Engineer: The target is a DUF4168 domain-containing protein from an unclassified Acidithiobacillus, possibly just one domain of it.

Target sequence: MAFAAMSPSPGMQSGQGQPTQPSMQEPPAPSSVGHVNAQEMKNFAASVKEIQPINQHVQAIAANKSLSKEQKQEKVRSYGKQAMAILSEHHLTPDEYNSLIHKAETDPSFAKRANAEIQKIG

Starting minibinder: SEAEEIEKAIRALQELLEELEERARAAAAAGGKPKKGSADDEDREIIKIIKAFIYLLRYILRKLRS

In silico complex, binder last:
């Protein structure tokens, strides 16, 4: 349900995240990466919550030994389109979503904010 | 193990990503920007989503191993 909760069960105190991030190599990101306001955080959290089951399906498809590469590709593309529709409903582009996912992976304070918003949707 | 299954899923997604990125490079080399809404445009957007799927799987893998 949250980034840390996408795999581990309750007791995620060890899920604080990764070591201090290195200097960013790319130019300054859009406002959604540098400063994420309350509405942007809500949009991101809703997107994560709604895409979480899709990510679970994608994991299962990718690991399914009974599917050919072509079948996996078609199924993953279909779930990808569903994810894009969800992002569009929440006013996010795939670029913005990727930037926020990466930020949540590398910035523990942001990850805690995102997890808190995801919990509110519950 | 669950970690091994996640590693297999990541590898399979990376192979798909490589194929889609090669298609995107080939399309760019053949000429011009893709039209909005075309199959090539969708592939470029799907590439970004697949990268997000891989990031999340790598995050899960790190939590399992730490």
């Amino acid at each position: 349900m949250a980034f840390a909760a996408m795999s581990p069960s309750p007791g995620m105190q060890s899920g604080q995240g990764q070591p201090t991030q290195p200097s960013m190599q790319e130019p300054p990101a859009p406002s959604s990466v540098g400063h994420v306001n309350a509405q942007e955080m809500k949009n991101f959290a809703a997107s994560v919550k709604e895409i979480q089951p899709i990510n679970q399906h994608v994991q299962a498809i990718a690991a399914n030994k009974s599917l050919s590469k072509e079948q996996k590709q078609e199924k993953v593309r279909s779930y990808g389109k569903q994810a894009m529709a969800i992002l569009s409903e929440h006013h996010l582009t795939p670029d913005e979503y990727n930037s926020l996912i990466h930020k949540a992976e590398t910035d523990p304070s942001f990850a805690k904010r995102a997890n808190a918003e995801i919990q509110k949707i519950g | 193990s669950e970690a091994e299954e996640i590693e297999k899923a990541i590898r399979a997604l990376q192979e798909l990503l490589e194929e889609l990125e090669e298609r995107a490079r080939a399309a760019a080399a053949a000429g011009g920007k893709p039209k909005k809404g075309s199959a090539d445009d969708e592939d470029r957007e799907i590439i970004k989503i697949i990268k997000a799927f891989i990031y999340l799987l790598r995050y899960i893998l790190r939590k399992l191993r730490s």

Analyst: All structures and effects on binding here are computed by a prediction model rather than measured.

Engineer: In the binder's first helix, E19 hydrogen-bonds to target Q73, and in its second, E42 forms a salt bridge with target K81. What does E19D+E42I do?

Analyst: Predicted binding is essentially unchanged. D19 pairs with target K69, while I42 only grazes target R77 and K81. One salt bridge may offset the loss of another. The starting design remains the parent sequence.

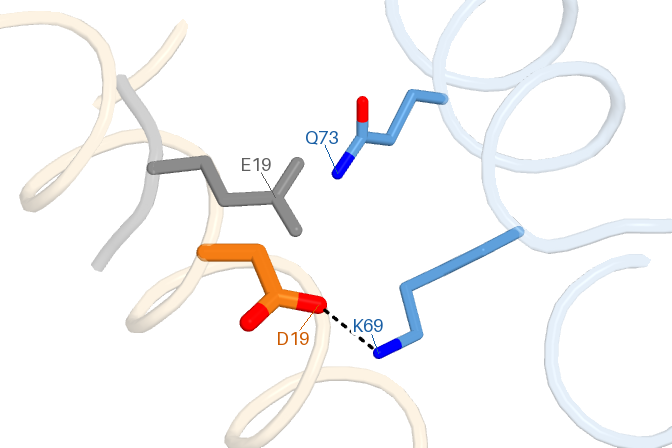
E19D near target K69 and Q73, with the old side chain gray, the new one orange and target residues blue. In every panel, a dashed line is a polar contact in that particular model; the text follows the consensus of the predictions, so the two can differ.

Engineer: And E45M+A52V, where binder E45 rests on target P94 and A52 on target Y97?

Analyst: Predicted binding stays about level. M45 adds target M84 and V52 adds target N98, so larger nonpolar groups seem to fit without helping. Neither is kept.

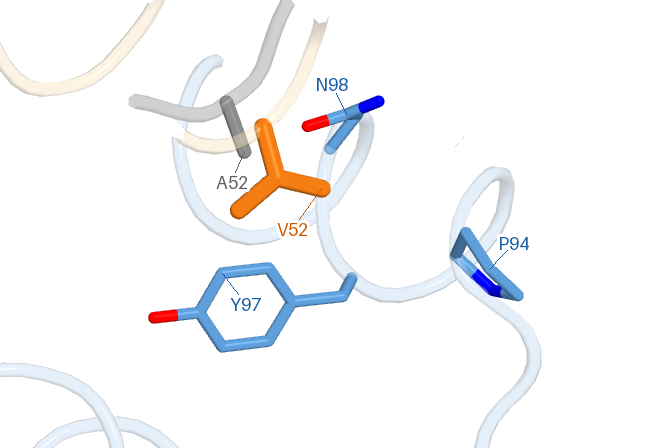
A52V with target P94, Y97 and N98.

Engineer: Binder K48 contacts target P94, D95 and N98, forming a salt bridge with D95. Binder F53 lies against target I54, N55 and V58. What about K48V+F53N?

Analyst: This variant is a far better predicted binder and becomes the parent sequence. The binder repositions. V48 gives up the salt bridge but keeps target P94 and a backbone hydrogen bond with target N98. N53 hydrogen-bonds to target Q59 and the backbone of target N55. A small amide plausibly suits that polar spot better than a bulky ring, though either substitution could be responsible.

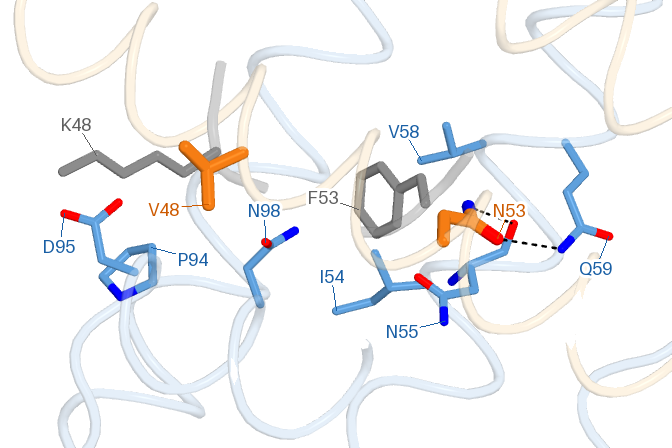
F53N and K48V with target I54, N55, V58, Q59, P94, D95 and N98.

Engineer: Binder R58, in the second helix, just brushes target E105. Does R58K matter?

Analyst: Predicted binding hardly moves. Lysine keeps the positive charge and the same marginal contact, so the parent sequence stands.

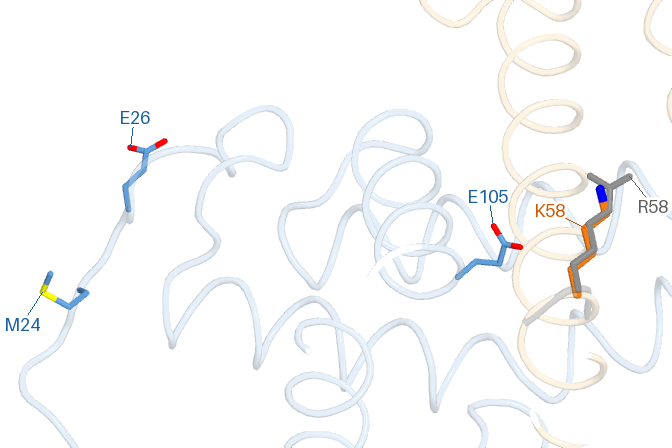
R58K with target M24, E26 and E105.

Engineer: How about L20V+K51N+L57M? Binder L20 sits against target Q73, K51 skims target N98, and L57 leans on target Q59.

Analyst: Predicted binding is sharply reduced. Each new residue keeps its partner, but the binder moves and its A52 loses target N98. Valine and asparagine favor helices less than the residues they replace, which may contribute, but the contacts single out no cause.

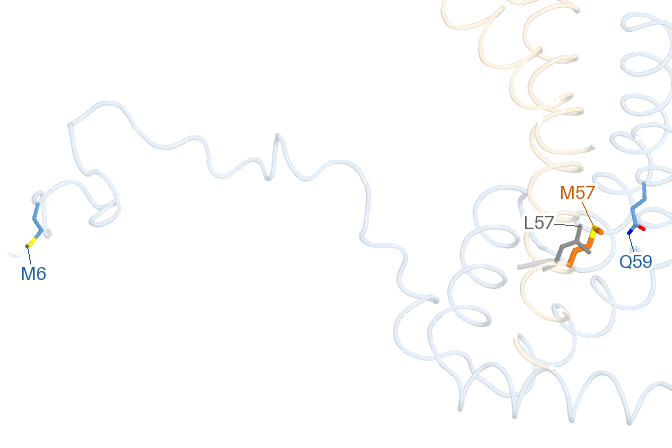
L57M with target M6 and Q59.

Engineer: Binder A12 nestles against target A62 and A63, I60 meets target F3, A4 and M6, and K63 has no regular partner. What happens with A12F+I60Y+K63S?

Analyst: It is a much poorer predicted binder. F12 reaches target K72, Q73 and V76 as the binder resettles, and binder L13 loses target Q59. Neither Y60 nor S63 holds a contact. Crowding at binder position 12 and lost nonpolar packing at 60 are both plausible causes.

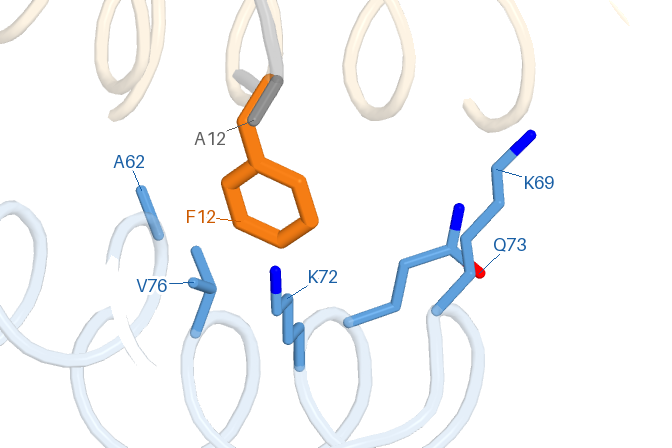
A12F with target A62, K69, K72, Q73 and V76, the old binder overlaid on the new pose.

Engineer: Binder Y55 lies on target N98 and H102. What does Y55K give?

Analyst: A large drop in predicted binding. K55 hydrogen-bonds to target N98 and touches I101 and E105, but the binder shifts and its Y59 loses target A111. A long, charged side chain may be awkward here despite the contacts it finds.

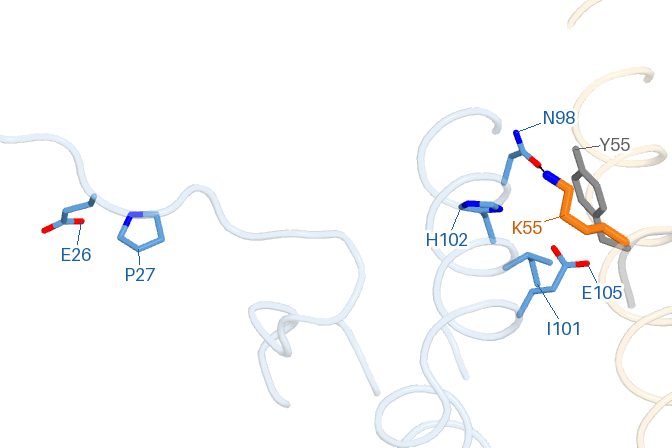
Y55K with target E26, P27, N98, I101, H102 and E105.

Engineer: What about L64Y, near the binder's C-terminus, where leucine has no consistent target contact?

Analyst: Predicted binding is reduced. Tyrosine finds no partner either, yet the binder moves and its R62 loses a salt bridge with target E105. The effect appears indirect.

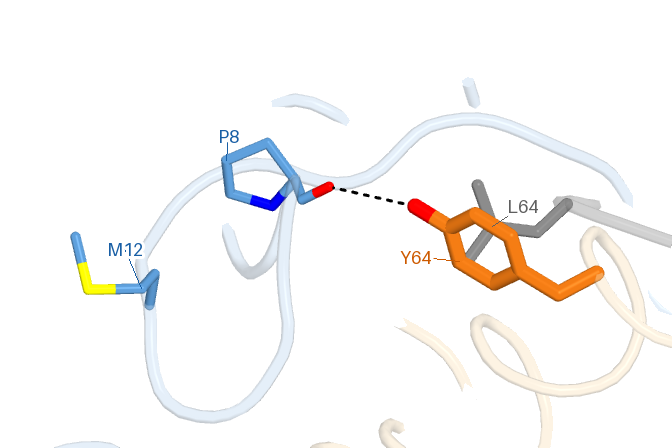
L64Y with target P8 and M12.

Engineer: Take E45Y+N53R+K63T. Binder E45 touches target M84 and P94, N53 hydrogen-bonds to target N55 and Q59, and K63 is unengaged.

Analyst: That makes a poorer predicted binder. Y45 adds target L87, and T63 stays unengaged. R53 still bonds to target Q59 but no longer to the N55 backbone, and the binder is displaced. Arginine may be too long for the site, though its effect isn't isolated.

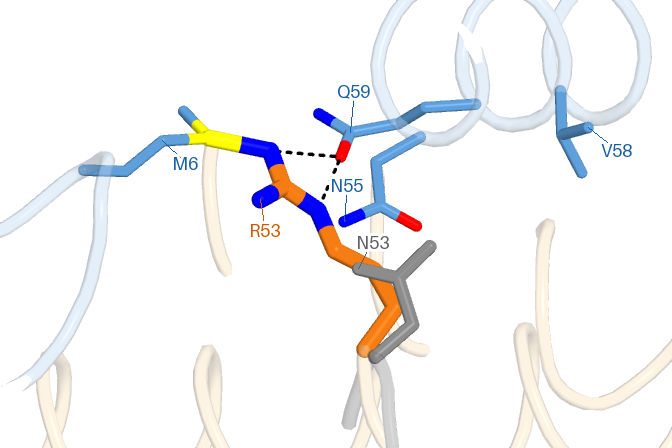
N53R with target M6, N55, V58 and Q59.

Engineer: And V48H+K63N? Binder V48 sits on target P94 and N98, with a backbone hydrogen bond to the latter, while K63 lacks a partner.

Analyst: Predicted binding is reduced. H48 touches target P94 and D95 but loses N98, hydrogen bond included. Since N63 also lacks a partner, binder position 48 is the likelier cause.

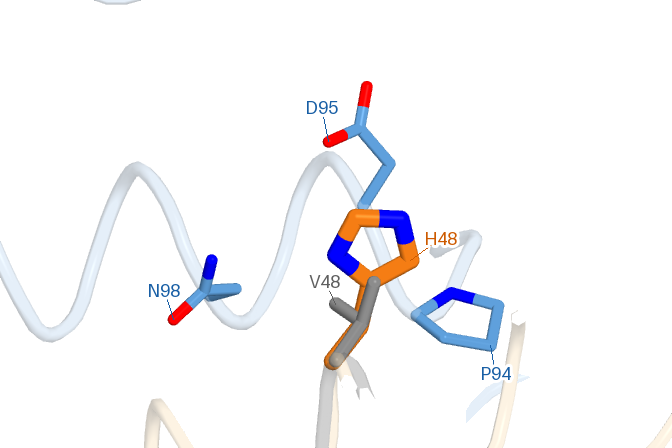
V48H with target P94, D95 and N98.

Engineer: In the binder's first helix, L13 fits against target V58 and Q59, and E19 against target K69. How does L13V+E19R fare?

Analyst: It is a far poorer predicted binder, with no reliable placement on the target, so new contacts can't be read. Valine may be too short to fill leucine's space, and arginine could repel target K69.

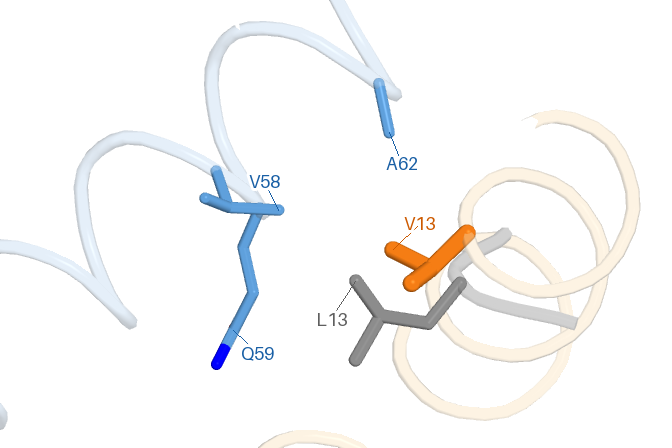
L13V with target V58, Q59 and A62.

Engineer: Binder L57 contacts target Q59, R62 forms a salt bridge with target E105, and the terminal S66 has no lasting contact. What of L57Q+R62S+S66Y?

Analyst: Predicted binding falls steeply, and the binder sits differently. Q57 stays against target Q59, but neither S62 nor Y66 engages. Losing the salt bridge and making a leucine position polar could each be costly.

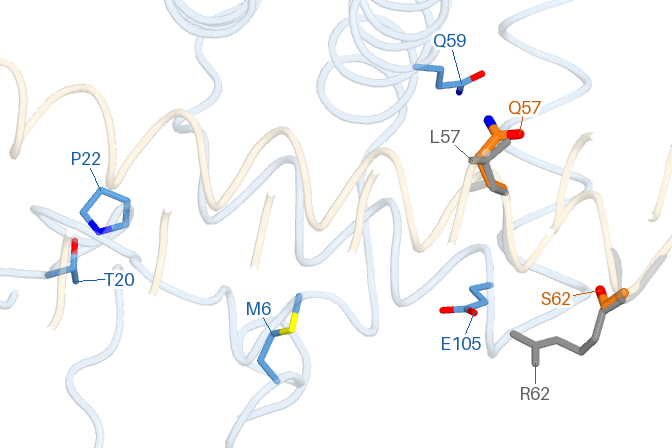
R62S and L57Q with target M6, T20, P22, Q59 and E105.

Engineer: What does I49L do, given that binder I49 lies against target A83 and P94?

Analyst: Predicted binding is improved, and the substitution joins the parent sequence. L49 keeps target P94 and trades A83 for Y97, while binder Y55 gains target I101. Leucine is the same size but branches farther from the backbone, which probably fits this nonpolar patch better.

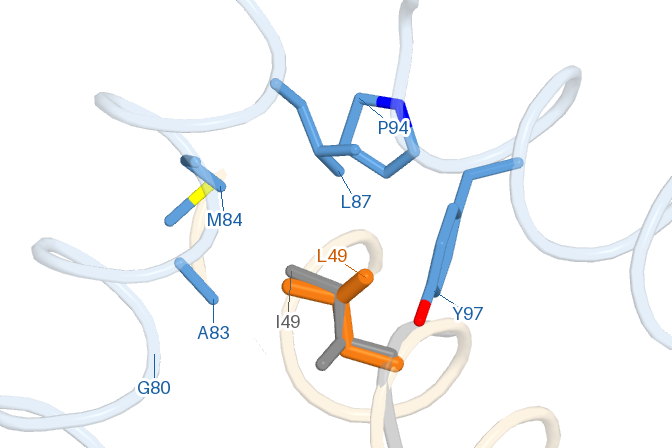
I49L with target G80, A83, M84, L87, P94 and Y97.

Engineer: Binder L20 and R23 both touch target Q73, and R23 also hydrogen-bonds to it and pairs with target E70. What about L20M+R23S?

Analyst: Predicted binding is about the same, so neither is adopted. The binder adjusts, M20 extends to target R77, and S23 retains only a faint contact with target Q73. Either the arginine's bonds matter little or methionine compensates.

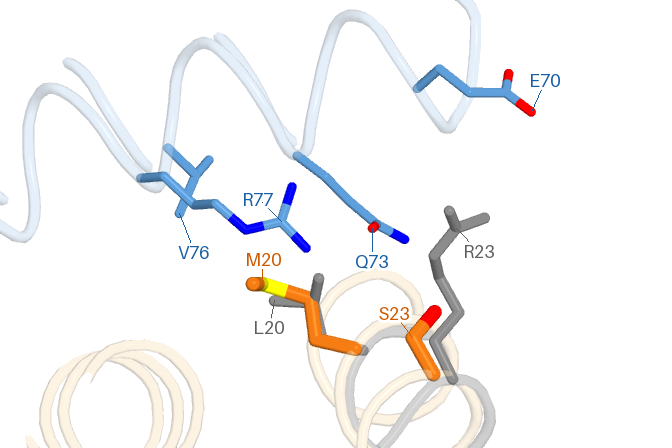
L20M and R23S with target E70, Q73, V76 and R77.

Engineer: Binder I46 rests against target R77. Does I46V change anything?

Analyst: It gives a poorer predicted binder. V46 touches target V76 and R77, but binder E45 and L49 lose target P94, and binder A52 loses its backbone hydrogen bond with target N98. Isoleucine's extra carbon may help seat the second helix.

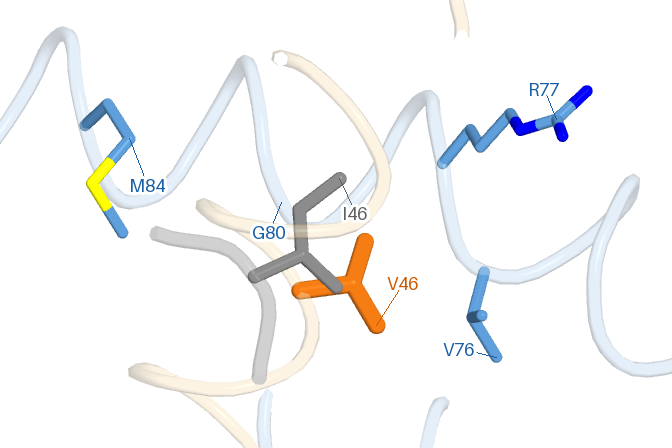
I46V with target V76, R77, G80 and M84.

Engineer: That A52 also lies against target Y97, N98 and I101. What happens with A52P?

Analyst: Predicted binding is greatly reduced. P52 keeps those neighbors but loses the hydrogen bond, and as the binder moves, its L16 leaves target A62 and V76. Proline has no backbone NH and probably distorts the helix.

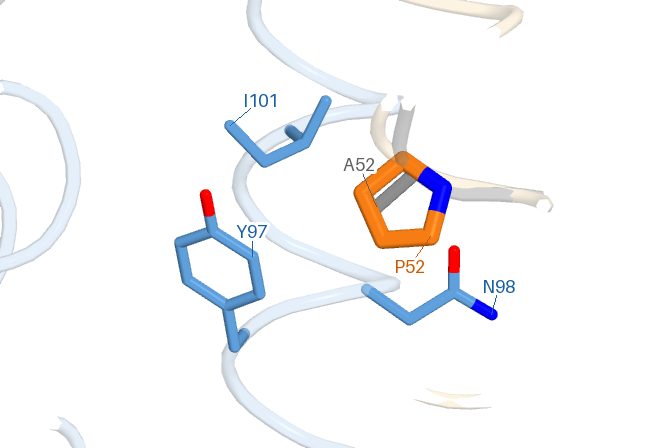
A52P with target Y97, N98 and I101.

Engineer: Consider A12Q+L16I+Y59F. Binder A12 meets target A62 and A63, and L16 meets target A62 and V76. Binder Y59 touches target F3, E105 and A111 and hydrogen-bonds to N115.

Analyst: The variant is a much poorer predicted binder, with an altered placement. Q12 and I16 keep their partners, while F59 retains only target E105. As with A12F, a larger residue at binder position 12 may crowd the helices, but the substitutions can't be separated.

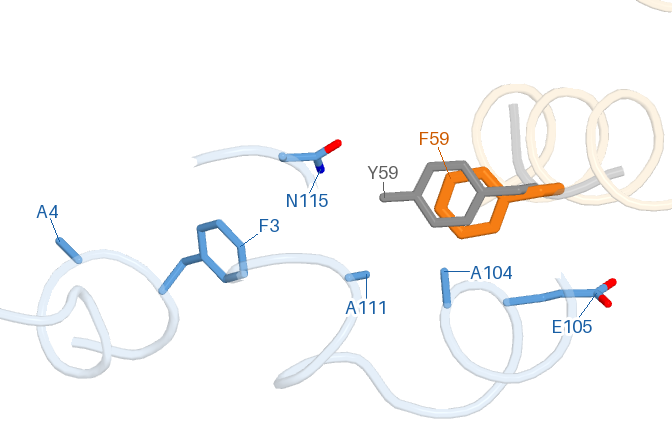
Y59F with target F3, A4, A104, E105, A111 and N115.

Engineer: And L20M+Y55S+Y59I? Binder L20 touches target Q73, Y55 spans target N98, I101, H102 and E105, and Y59 has the contacts just described.

Analyst: Predicted binding is improved, and all of these are carried forward. M20 adds target R77, S55 only skims the target, and I59 settles against target A104 and E105. Neither tyrosine is therefore essential, so the lost ring or hydrogen bond alone probably doesn't explain the Y55K or Y59F results. Smaller residues may let the helix sit more comfortably, though no substitution can take sole credit.

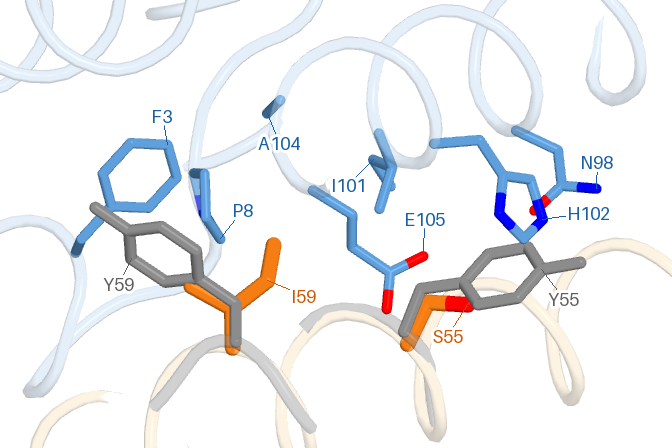
Y59I and Y55S with target F3, P8, N98, I101, H102, A104 and E105.

Engineer: Which design is best overall?

Analyst: That one, which carries L20M+K48V+I49L+F53N+Y55S+Y59I. It is a far better predicted binder than the starting design, and its interface is modelled with confidence.

Final sequence: SEAEEIEKAIRALQELLEEMEERARAAAAAGGKPKKGSADDEDREIIVLIKANISLLRIILRKLRS

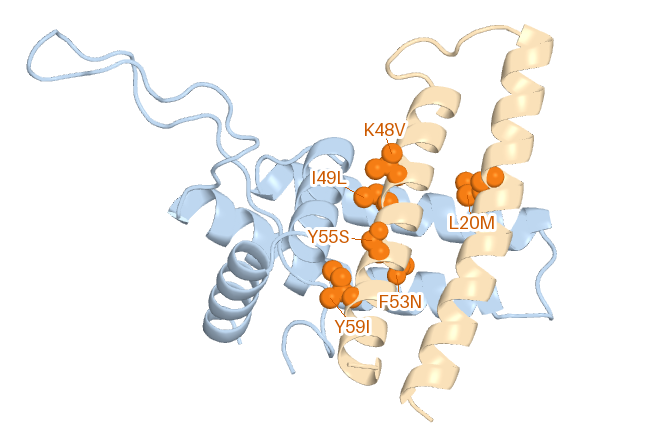
The final complex, with the target pale blue, the binder pale orange and side chains that differ from the start as orange spheres.

Engineer: What does this target want from a binder?

Analyst: The predictions favor two helices with closely fitted side chains. On the binder's first, they favor a small A12 against target A62 and A63, with L13 and L16 covering target V58, A62 and V76. On its second, they favor I46 against target R77, V48 and L49 around target P94, a compact A52 by target Y97 and N98, and a short polar N53 bonding to target N55 and Q59. The best design also has a small S55 and nonpolar L57, I59 and I60, with salt bridges from binder E19, E42 and D43 to target K69, K81 and R77.

The clearest things to avoid in the binder are proline at 52, lysine at 55, valine at 46 and tyrosine at 64, each of which reduces predicted binding alone. Combined substitutions also caution against bulk at 12 or 53, histidine at 48, shortening L13, a positive charge at 19 and removing R62.